# Designing a Minibinder for a Porin Family Protein

The target is a porin family protein from Flavobacterium.

Target sequence: MKKMLVMLTLLGFVYISQAQEVKWGIKAGYSVSNFKGDYDQIDYVSGFHAGGLVKMGLNEKWGLQAELLYAMEGGRYDLAISEPPFSAKIAEKVTLGYLNLPLLAQYKVAGGLTIEAGPQIGFLLSGKTEYNSEVTIGEEIITGSGELDIKDRLKTLSYGVNLGLGYEFKNNLFLQARYHIGLANISKDNTSSSEEEEPLGLNPDQLKNQGFQFSLGYRF

Starting binder, 67 residues: EKKRYEVDFNSLPPPHHHSFFMDNPVVMLRNKIEELDDDGGDEEEKELYKEFLEIFLRAVKKRRRRR

Here is the predicted structure of the unmutated complex.
Amino acid sequence: MKKMLVMLTLLGFVYISQAQEVKWGIKAGYSVSNFKGDYDQIDYVSGFHAGGLVKMGLNEKWGLQAELLYAMEGGRYDLAISEPPFSAKIAEKVTLGYLNLPLLAQYKVAGGLTIEAGPQIGFLLSGKTEYNSEVTIGEEIITGSGELDIKDRLKTLSYGVNLGLGYEFKNNLFLQARYHIGLANISKDNTSSSEEEEPLGLNPDQLKNQGFQFSLGYRF
Amino acid sequence: EKKRYEVDFNSLPPPHHHSFFMDNPVVMLRNKIEELDDDGGDEEEKELYKEFLEIFLRAVKKRRRRR
């Protein structure tokens, strides 16, 4: 048992010492995200991401890239009801700011084309929801709007996996398309004991991030 | 002729019944029903709001999945 641990440690050290190329870089791009969980048909919202990265070339085909990104994520939920004398159009948009730490294994398929996969952790920095409604009940029209900080209703930690494609140009520019599959439930347990808040089924019990990122970057 | 009312949810008193996927319409409807009860409001109007609340809850439950 101890000989195997020593062997693995030595192999890890030798592997690291054989790394030929370490490059720093930056990337930024467009994000499209929503949530998976308790609600059906949560619509995507647009966002952005930007940050720095480091890539270590392991050999001619494999590389390991670590990133530190600020990412804007979210989701939109819409509900329309028409049952005269009632009608309603209700919309809510959630916007979350994350500090994400992806770690990707990257494989050079052919030429500049790469594929990637790996884990990610994220830390919630901000959370906001925007609400708009128009409700008609008989002879009355009721409109409502609001904006709330919801950071305290969400867990700080998020994690999941990324899958993606990239294209590396000869001038050190690169493009990436990435799909993030969140595995962590980011919704906090309800801290309220109110039956009104729980029996309605309107607050999410399960909520996981997911989305796509399309990036342009440069490695120095 | 239809009457138009506007509600700013940010100005509502505590507890902050917050929307996060559609809580606010339910809170609004229940508060209105309670207001009508407290003020001795029109019983027909109160029943109308209760009916809409049931319709709304049914629509949301149809869109929500349980695992």
């Amino acid at each position: 048992m101890k000989k195997m641990l020593v062997m693995l440690t030595l192999l890890g050290f030798v592997y690291i010492s054989q790394a030929q190329e370490v490059k720093w870089g930056i990337k930024a791009g467009y994000s499209v995200s929503n949530f998976k969980g308790d609600y059906d048909q949560i619509d995507y919202v647009s966002g952005f991401h930007a940050g720095g990265l480091v890539k270590m070339g392991l050999n001619e085909k494999w590389g390991l890239q670590a990133e530190l990104l600020y990412a804007m994520e979210g989701g939109r939920y819409d509900l329309a009801i028409s049952e005269p004398p009632f009608s309603a159009k209700i919309a809510e948009k959630v916007t979350l700011g994350y500090l994400n730490l992806p770690l990707l294994a990257q494989y050079k398929v052919a030429g500049g084309l790469t594929i990637e996969a790996g884990p990610q952790i994220g830390f919630l920095l901000s959370g906001k929801t925007e609400y708009n409604s128009e409700v008609t009940i008989g002879e009355e029209i009721i409109t409502g709007s609001g904006e709330l900080d919801i950071k305290d209703r969400l867990k700080t930690l998020s994690y999941g996996v990324n899958l993606g494609l990239g294209y590396e140009f000869k001038n050190n520019l690169f493009l990436q398309a990435r799909y993030h599959i969140g595995l962590a439930n980011i919704s906090k347990d309800n801290t309220s004991s109110s039956e009104e808040e729980e029996p309605l089924g309107l607050n999410p019990d399960q909520l996981k991030n997911q989305g796509f990122q399309f990036s342009l970057g440069y490695r120095f | 002729e239809k009457k138009r009312y506007e509600v700013d949810f940010n100005s509502l008193p505590p507890p902050h019944h917050h929307s996060f996927f559609m809580d606010n319409p339910v809170v609004m409807l229940r508060n209105k029903i309670e207001e009508l009860d407290d003020d001795g409001g029109d019983e027909e109007e109160k029943e109308l709001y209760k009916e809409f609340l049931e319709i709304f809850l049914r629509a949301v439950k149809k869109r929500r999945r349980r695992r």

No laboratory binding data appear here; the structures and the effects described are all computed predictions.

## Strand 1 and the two helices

Problem: The starting binder is the first baseline. This design puts arginine in place of Lys3 in strand 1, phenylalanine in place of Met22 in the loop before helix 1, glutamate in place of Arg30 in helix 1, and leucine in place of Ile55 in helix 2. The model cannot place the baseline reliably on the target, so what the old residues touch is unknown. Do these substitutions render the binder less effective at binding the target?

Solution: No; it is predicted to be about equally effective. The new side chains have no dependable position either, so contacts cannot explain the result. The baseline stays as it was.

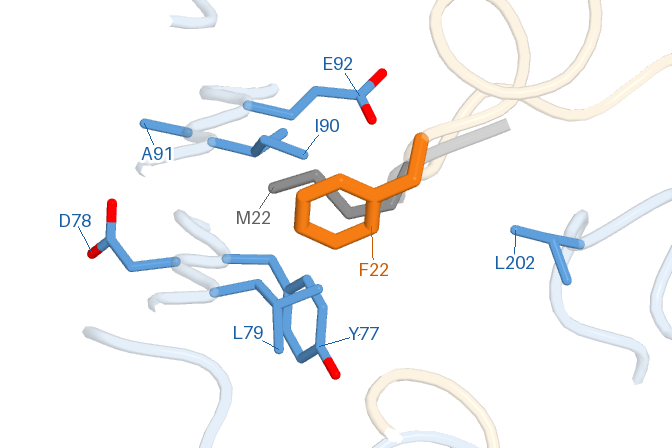
Close-up of phenylalanine (orange) in place of the binder's Met22 (gray), with target residues (blue) including Tyr77, Leu79, Ile90 and Glu92. Throughout, dashed lines are the polar contacts of just the one model drawn; the discussion ignores those that don't recur across predictions.

Problem: The next design enlarges two hydrophobic side chains, with phenylalanine in place of Val7 in strand 1 and isoleucine in place of Val60 in helix 2. The old contacts are again unknown. What's the likely effect?

Solution: Likely no real change. The model still finds no reliable placement, which leaves the extra bulk untested against any particular part of the target. The baseline is kept.

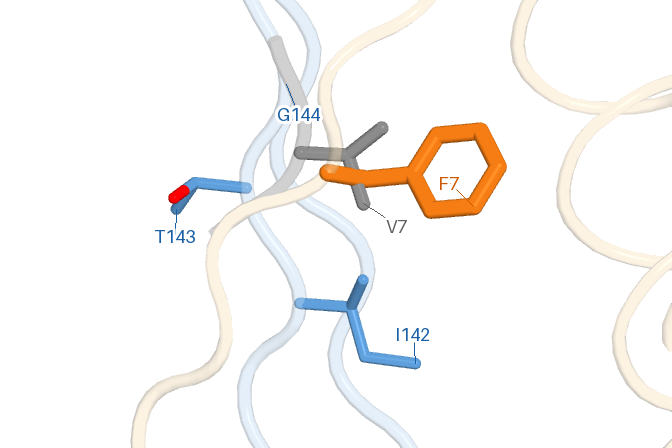
Phenylalanine in place of the binder's Val7, near the target's Ile142, Thr143 and Gly144.

Problem: Here histidine stands in place of Lys3 in strand 1, and serine in place of Asp23 at the start of helix 1. Both old residues carry a charge, but their partners, if any, cannot be read from the model. Does this variant enhance binding of the binder to the target?

Solution: No, predicted binding is essentially unaltered. Neither new residue has a trustworthy position, so the contacts offer no reason. The starting binder remains the baseline.

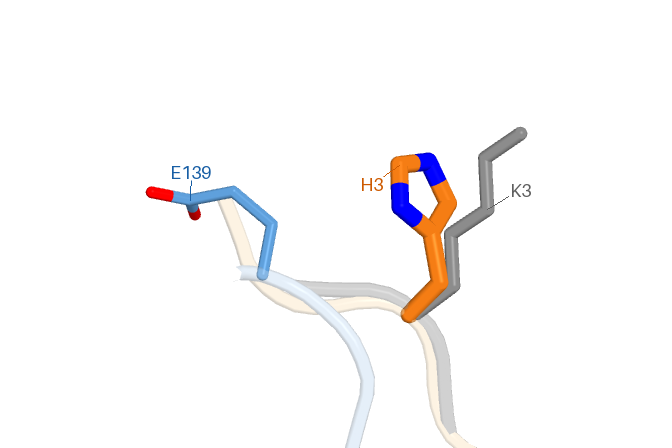
Histidine in place of the binder's Lys3, with the target's Glu139.

Problem: This design has valine in place of Tyr5 in strand 1 and lysine in place of Arg66 in the C-terminal tail. The old residues' contacts are unknown. Is the binder less effective at binding the target as a result?

Solution: No; the prediction is for equal effectiveness. Val5 does now appear in a clear position, its backbone hydrogen-bonded to the backbone of the target's Ile141 and Thr143 and its side chain against Ile142. Lys66 finds no lasting partner. Why the clearer strand contact brings no predicted gain is not evident. The baseline is unchanged.

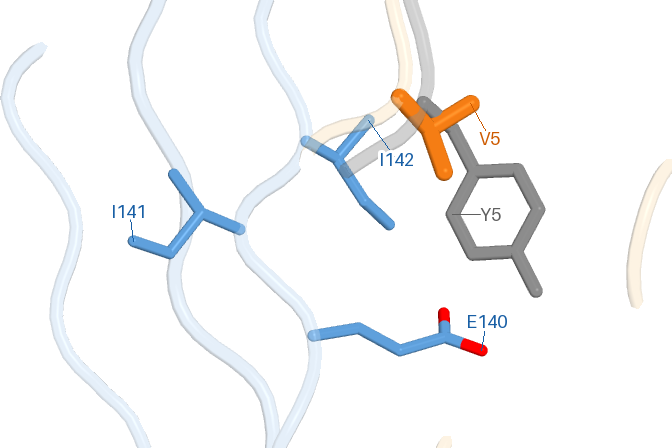
Valine in place of the binder's Tyr5, beside the target's Glu140, Ile141 and Ile142.

Problem: Asparagine goes in place of Glu6 in strand 1, removing a negative charge, and valine in place of Leu57 in helix 2, trimming a hydrophobic side chain. The baseline still gives no usable contacts for either. What's the likely effect of the pair?

Solution: Likely no real change. The new residues cannot be placed with confidence, so nothing can be said about how either suits the target. The starting binder is carried forward again.

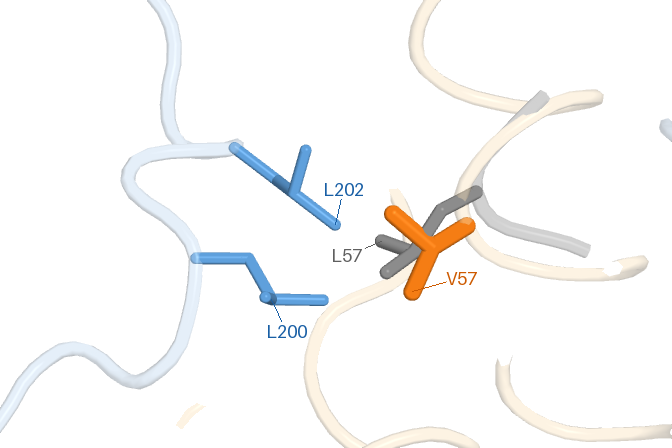
Valine in place of the binder's Leu57, near the target's Leu200 and Leu202.

## The loop leading into helix 1

Problem: Tyrosine replaces Ser19 in the loop, and proline replaces Asn24 at the start of helix 1. What the old pair touches is unknown. Does the variant enhance binding of the binder to the target?

Solution: Yes, it is predicted to enhance binding. Tyr19 now rests against the target's Leu202, and Pro24 against Tyr131. Both new residues offer more nonpolar surface than the ones they replace, which may be what helps, though the two are not separated. This design becomes the baseline.

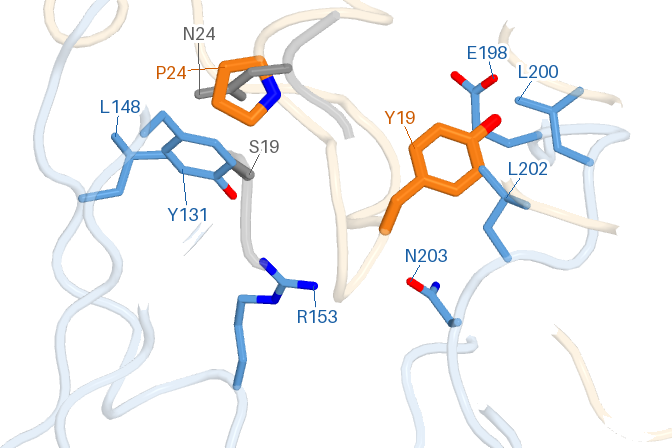
Tyrosine in place of Ser19 and proline in place of Asn24 on the binder, with target residues including Tyr131, Leu148, Leu200 and Leu202.

Problem: Two loop residues change, with tyrosine in place of His18 and aspartate in place of Phe20. In the baseline, His18 lies against the target's Arg153. Phe20 sits among Ile150, Leu154, Pro204 and Leu207, and its backbone hydrogen-bonds to Asn203. Do these substitutions render the binder less effective?

Solution: Yes, less effective, by prediction. Tyr18 keeps Arg153 and adds a backbone hydrogen bond to Asn190, but Asp20 leaves the hydrophobic group and hydrogen-bonds to Tyr39 instead. A charged side chain probably suits those hydrophobic neighbors poorly. The whole binder also shifts, which blurs the cause. The baseline stays.

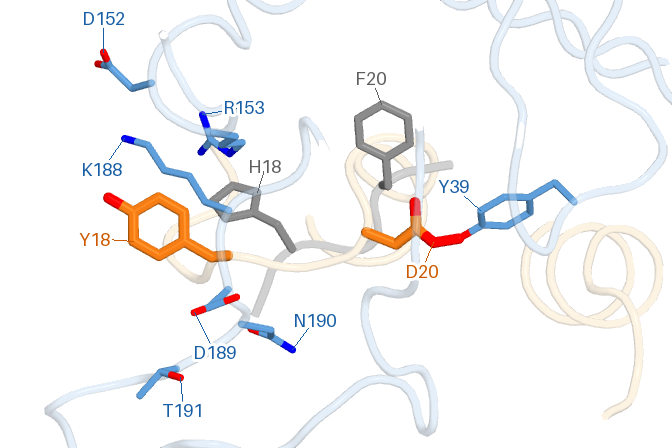
Aspartate in place of Phe20 and tyrosine in place of His18 on the binder, with target residues including Tyr39, Arg153 and Asn190.

## The C-terminal end

Problem: Arginine takes the place of Lys61 near the end of helix 2, and lysine the place of Arg65 in the tail. Lys61 packs against the target's Leu200. Arg65 pairs backbone to backbone with Asp38 and lies against Asp40. What's the likely effect of exchanging one positive residue for another at both sites?

Solution: Likely a gain in binding. Arg61's side chain now hydrogen-bonds to the backbone of Leu200, while Lys65 keeps its pairing with Asp38 and touches both aspartates. The added hydrogen bond may contribute, but the edits came together. This design is the new baseline.

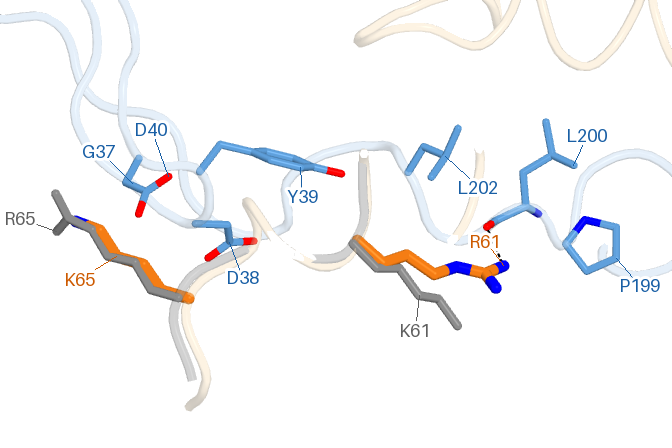
Lysine in place of Arg65 and arginine in place of Lys61 on the binder, with target residues including Asp38, Asp40 and Leu200.

## The loop, strand 1 and the faces of the helices

Problem: Phenylalanine in place of Met22, seen earlier in the starting binder, returns alongside leucine in place of Glu45 in helix 2. Met22 packs against the target's Tyr77, Ile90 and Glu92, with a backbone hydrogen bond to Glu92. Glu45 lies close to Glu140, which has the same charge. Does this variant enhance binding of the binder to the target?

Solution: Yes, enhanced binding is predicted. Phe22 touches Tyr77, Leu79 and Ile90, and Leu45 now packs against Glu140. Relief of the repulsion between like charges is a plausible reason, though Phe22 may share the credit. Arg61 loses its hydrogen bond to Leu200 here, yet the design still becomes the baseline.

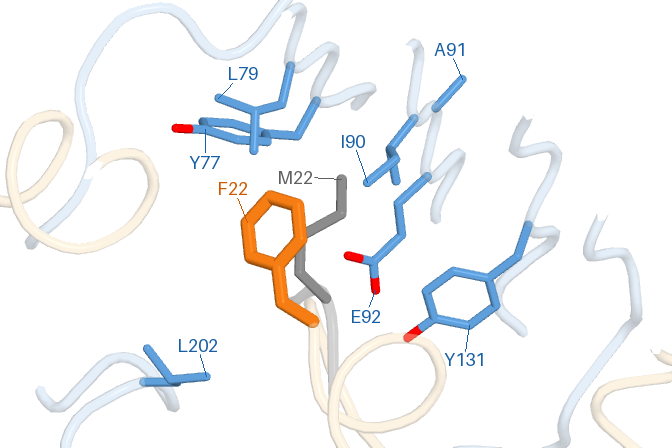
Phenylalanine in place of the binder's Met22, with target residues including Tyr77, Leu79, Ile90 and Glu92.

Problem: Four substitutions arrive together: arginine in place of Lys3 in strand 1, valine in place of Phe9 just after it, and threonine in place of Pro25 and arginine in place of Lys32, both in helix 1. Lys3 pairs through its backbone with the target's Glu139 and Ile141. Phe9 packs on Tyr131, Gly144 and Ser145, and pairs with Ser145. Pro25 and Lys32 only graze Ile90 and Glu140. Is the binder less effective with all four?

Solution: No, more effective, the model predicts. Arg3 and Arg32 both form salt bridges with Glu140, and their attraction to that negative charge probably helps. Val9 keeps the pairing and reaches Gly146 and Leu148, while Thr25 hydrogen-bonds to Tyr131. No single edit can be credited. All four enter the baseline.

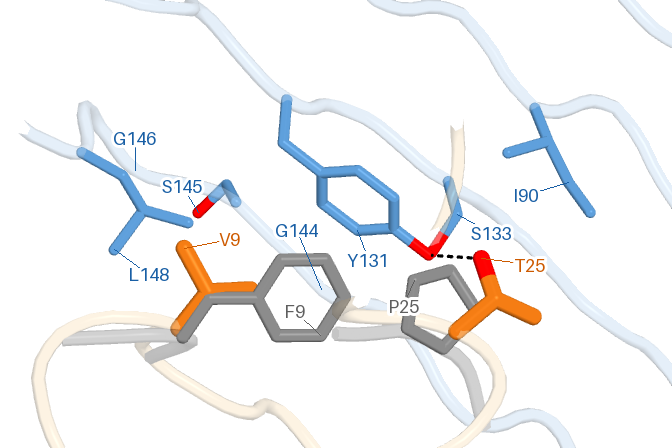
Valine in place of Phe9 and threonine in place of Pro25 on the binder, with target residues including Ile90, Tyr131, Ser145 and Leu148.

Problem: Tryptophan goes in place of Phe21 in the loop, and glutamate in place of Arg64 in the tail. Phe21 packs on the target's Tyr39, Ile42 and Tyr77. Arg64 makes salt bridges with Asp38 and Asp205, and hydrogen bonds to Tyr39 and to the backbones of Gly201 and Asn203. What's the likely effect?

Solution: Likely no real change. Trp21 adds contacts with Phe35, Glu92 and Val94 and a backbone pairing with Leu202, while Glu64 keeps no lasting contact. The larger aromatic surface may offset what is lost in the tail, but the two effects cannot be separated. The baseline is kept.

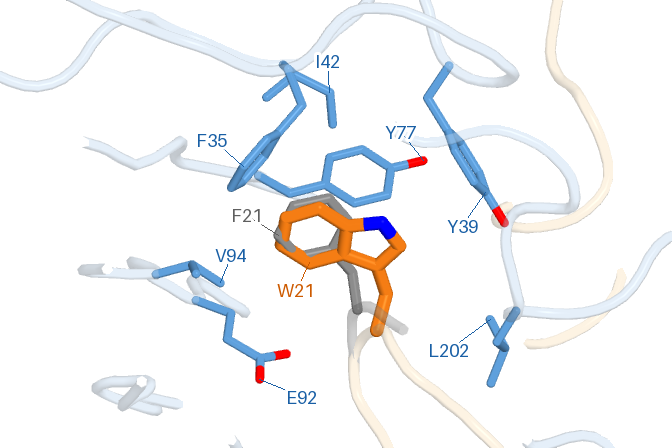
Tryptophan in place of the binder's Phe21, with target residues including Phe35, Tyr39, Tyr77 and Val94.

Problem: In helix 2, serine replaces Ile55 and valine replaces Arg61. Ile55 packs against the target's Ile81 and Phe86, and Arg61 against Leu200. Does the variant enhance binding of the binder to the target?

Solution: No, it is predicted to reduce binding. Ser55 holds on to nothing, and Val61 touches Leu202 instead of Leu200. A small polar side chain probably covers Ile81 and Phe86 poorly, although Val61 may add to the loss. The baseline does not change.

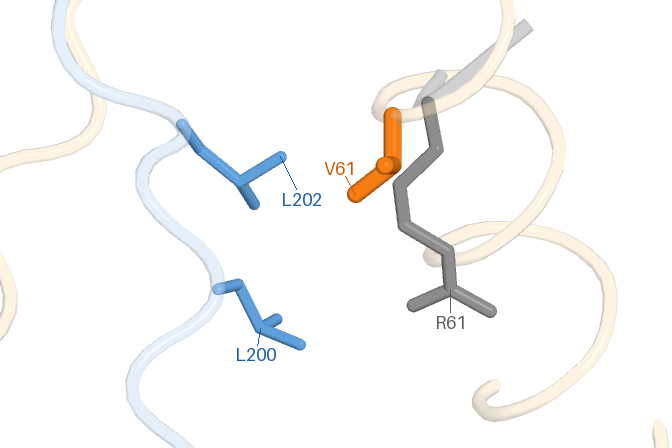
Valine in place of the binder's Arg61, near the target's Leu200 and Leu202.

Problem: Leucine takes the place of Phe22 in the loop, and tyrosine the place of Phe52 in helix 2. Phe22 packs along the target from Tyr77 to Leu79 and from Ile90 to Glu92, with a backbone hydrogen bond to Glu92. Phe52 packs on Ile81, Phe86, Ala88, Val135 and Ile137. Do these substitutions render the binder less effective?

Solution: Yes, less effective, according to the prediction. Leu22 keeps the hydrogen bond but packs only on Tyr77 and Ile90, and Tyr52 loses Ala88. Leucine's smaller side chain may simply cover less, but Tyr52 could also be at fault. The baseline holds.

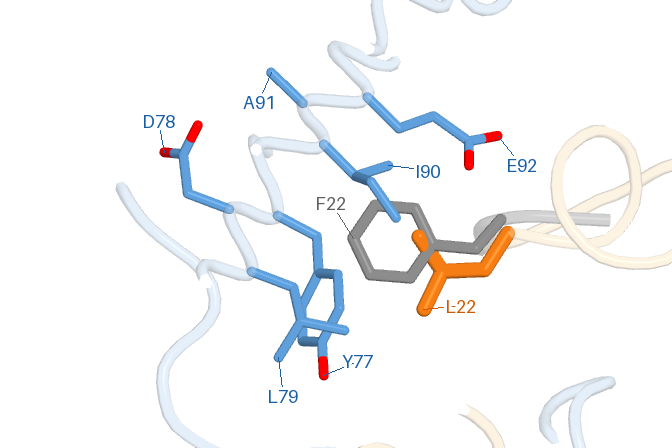
Leucine in place of the binder's Phe22, with target residues including Tyr77, Leu79, Ile90 and Glu92.

## Both edges of the site

Problem: This design has tyrosine in place of Arg4 in strand 1 and isoleucine in place of Phe20 in the loop. Arg4 makes a salt bridge with the target's Glu134 and packs on Ile141. Phe20 packs on Leu154 and Leu207. What's the likely effect?

Solution: Likely a gain in binding. Tyr4 gives up the salt bridge but keeps Ile141. Ile20 keeps both leucines, adds Ile186 and Ser187, and gains a backbone hydrogen bond to Asp205. A hydrophobic side chain fits such neighbors, which may explain part of the gain. Both substitutions join the baseline.

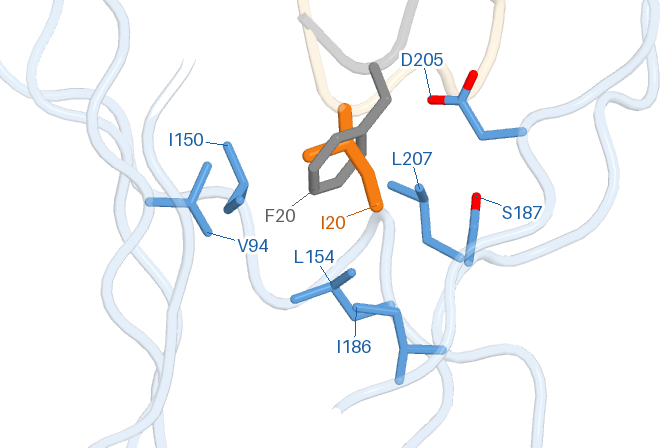
Isoleucine in place of the binder's Phe20, with target residues including Leu154, Ile186, Ser187 and Leu207.

Problem: Isoleucine stands in place of Leu57 in helix 2, and glutamine in place of Arg67 at the very end of the tail. Leu57 packs on the target's Leu200, and Arg67 forms a salt bridge with Asp38. Does the variant enhance binding of the binder to the target?

Solution: No, binding is predicted to be unaltered. Ile57 only skims Pro199 and Leu200, and uncharged Gln67 has no lasting contact. Arg64 also forms a salt bridge with Asp38, which may be why Arg67's can be spared. The baseline is retained.

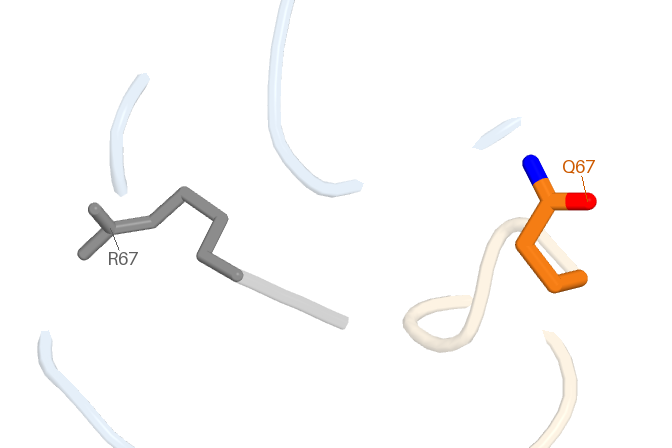
Glutamine in place of the binder's Arg67, with no target residue close enough to be drawn.

Problem: Glycine replaces Arg32 in helix 1, and glutamine replaces Arg61 in helix 2. Arg32 forms a salt bridge with the target's Glu140 and packs on Ile142. Arg61 hydrogen-bonds to the backbone of Leu200 and packs on Leu202. Is the binder less effective at binding the target?

Solution: Yes, it is expected to be less effective. Gly32 has no side chain to reach Glu140, and Gln61 keeps Leu202 but not the hydrogen bond. Losing the charge opposite Glu140 is a likely factor, though not one this design isolates. The baseline stays.

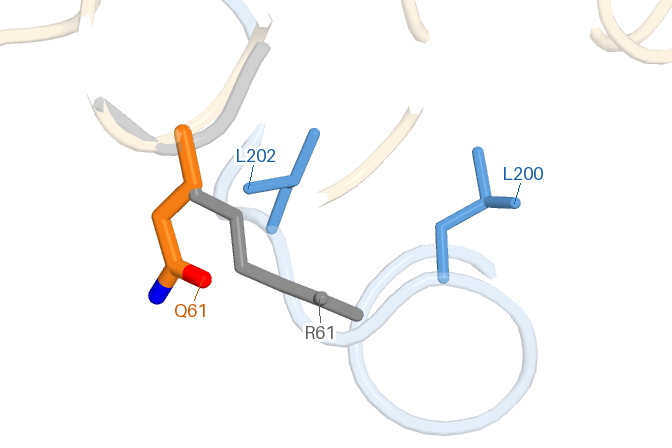
Glutamine in place of the binder's Arg61, near the target's Leu200 and Leu202.

## Strand 1 and the loop together

Problem: Four substitutions come at once: tryptophan in place of Lys2, leucine in place of Asn10, leucine in place of Tyr19 and tyrosine in place of Phe21. The side chains of Lys2, Asn10 and Tyr19 hydrogen-bond to the backbones of the target's Gly138, Glu147 and Leu202 respectively. Tyr19 also packs on Leu200, Leu202 and Asp205. Phe21 packs on a broad group that includes Phe35, Ile42, Tyr77, Val94 and Leu207. What's the likely effect?

Solution: Likely a large loss in binding. Trp2 and Leu10 pack on the target but make no hydrogen bonds. Leu19 keeps only a backbone hydrogen bond to Arg153. Tyr21 holds most of its packing and gains a hydrogen bond to the backbone of Gly75. The three lost side-chain hydrogen bonds may matter, since none of the replacements at those positions has a polar group to restore them to full strength, but the blame cannot be divided. The baseline is unchanged.

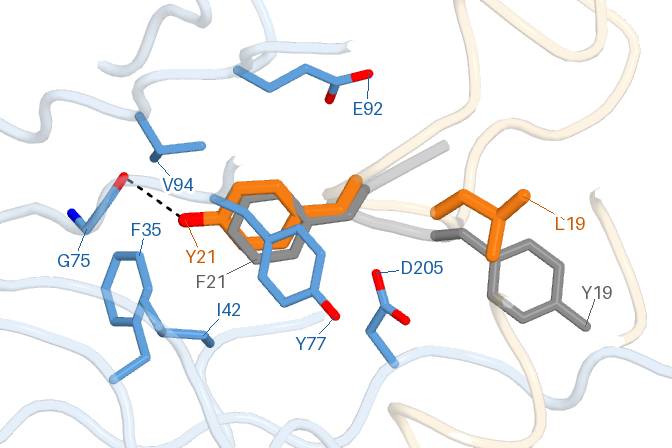
Tyrosine in place of Phe21 and leucine in place of Tyr19 on the binder, with target residues including Phe35, Gly75, Tyr77 and Asp205.

Problem: Asparagine goes in place of Tyr5 in strand 1, and serine in place of Phe21 in the loop. Tyr5 packs on the target's Glu140 and Ile142 and pairs backbone to backbone with Ile141 and Thr143. Phe21 has the same broad packing as before. Does the variant enhance binding of the binder to the target?

Solution: No, it is predicted to reduce binding greatly. Asn5 loses the strand pairing and only brushes Tyr131 and Ser145, while Ser21 keeps Tyr77 alone. A small polar side chain probably cannot cover the hydrophobic surface Phe21 fills, though the loss at strand 1 may weigh as much. The baseline stands.

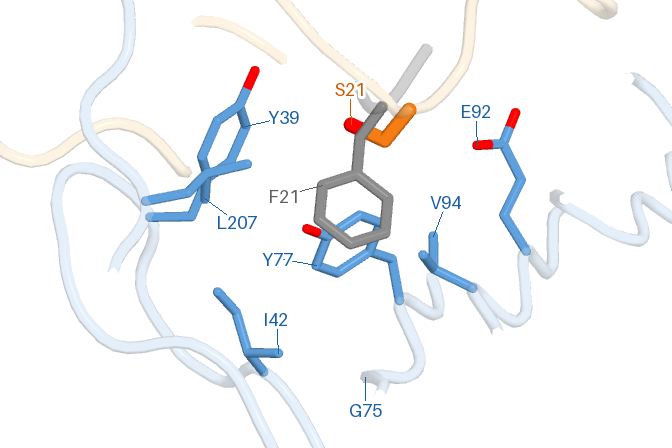
Serine in place of the binder's Phe21, with target residues including Tyr39, Ile42, Tyr77 and Leu207.

The best design overall is therefore the one that brought in Tyr4 and Ile20, on top of the earlier gains. It is predicted to bind far better than the starting binder.

Best design: EKRYYEVDVNSLPPPHHHYIFFDPTVVMLRNRIEELDDDGGDEELKELYKEFLEIFLRAVRKRRKRR

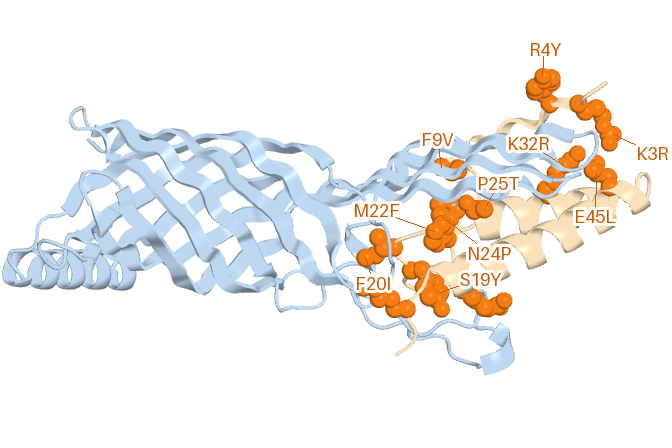
The whole complex, with the target in pale blue, the binder in pale orange, and the side chains that differ from the starting binder as orange spheres.

## What this target wants from a binder

The predictions favor a binder strand that pairs with the target's stretch from Glu139 to Ser145. Binder positions 3, 5, 7 and 9 carry that pairing. Tyrosine serves at position 5, and valine also paired there in an early design, whereas asparagine lost the pairing in a design that fared much worse.

The loop should bring hydrophobic and aromatic side chains. Position 21 favors a large aromatic: tryptophan held level in a mixed design, while serine came with a large predicted loss. Tyrosine there did too, but among four edits, so its own effect is unknown. Phenylalanine looks better than leucine at position 22, isoleucine suits position 20 where aspartate does not, and tyrosine seems useful at position 19. In helix 2, Phe52 and Ile55 face hydrophobic target residues, and serine at position 55 looks like a poor choice.

Charge matters around the edges. Arginine at position 32 suits the target's Glu140, while a glutamate at position 45 sits too near it. Arginine at position 61 appears in every predicted gain from its introduction onward, and both replacements came with losses, though never alone. The tail's positive residues suit Asp38, but there is slack: losing Arg64 or Arg67 brought no net predicted change in mixed designs.

What to avoid, then, is small polar or charged side chains against the hydrophobic surface, negative charge beside Glu140, and edits that disturb the strand pairing. Most of these substitutions were made in groups, so each lesson is best treated as a prediction to test one residue at a time.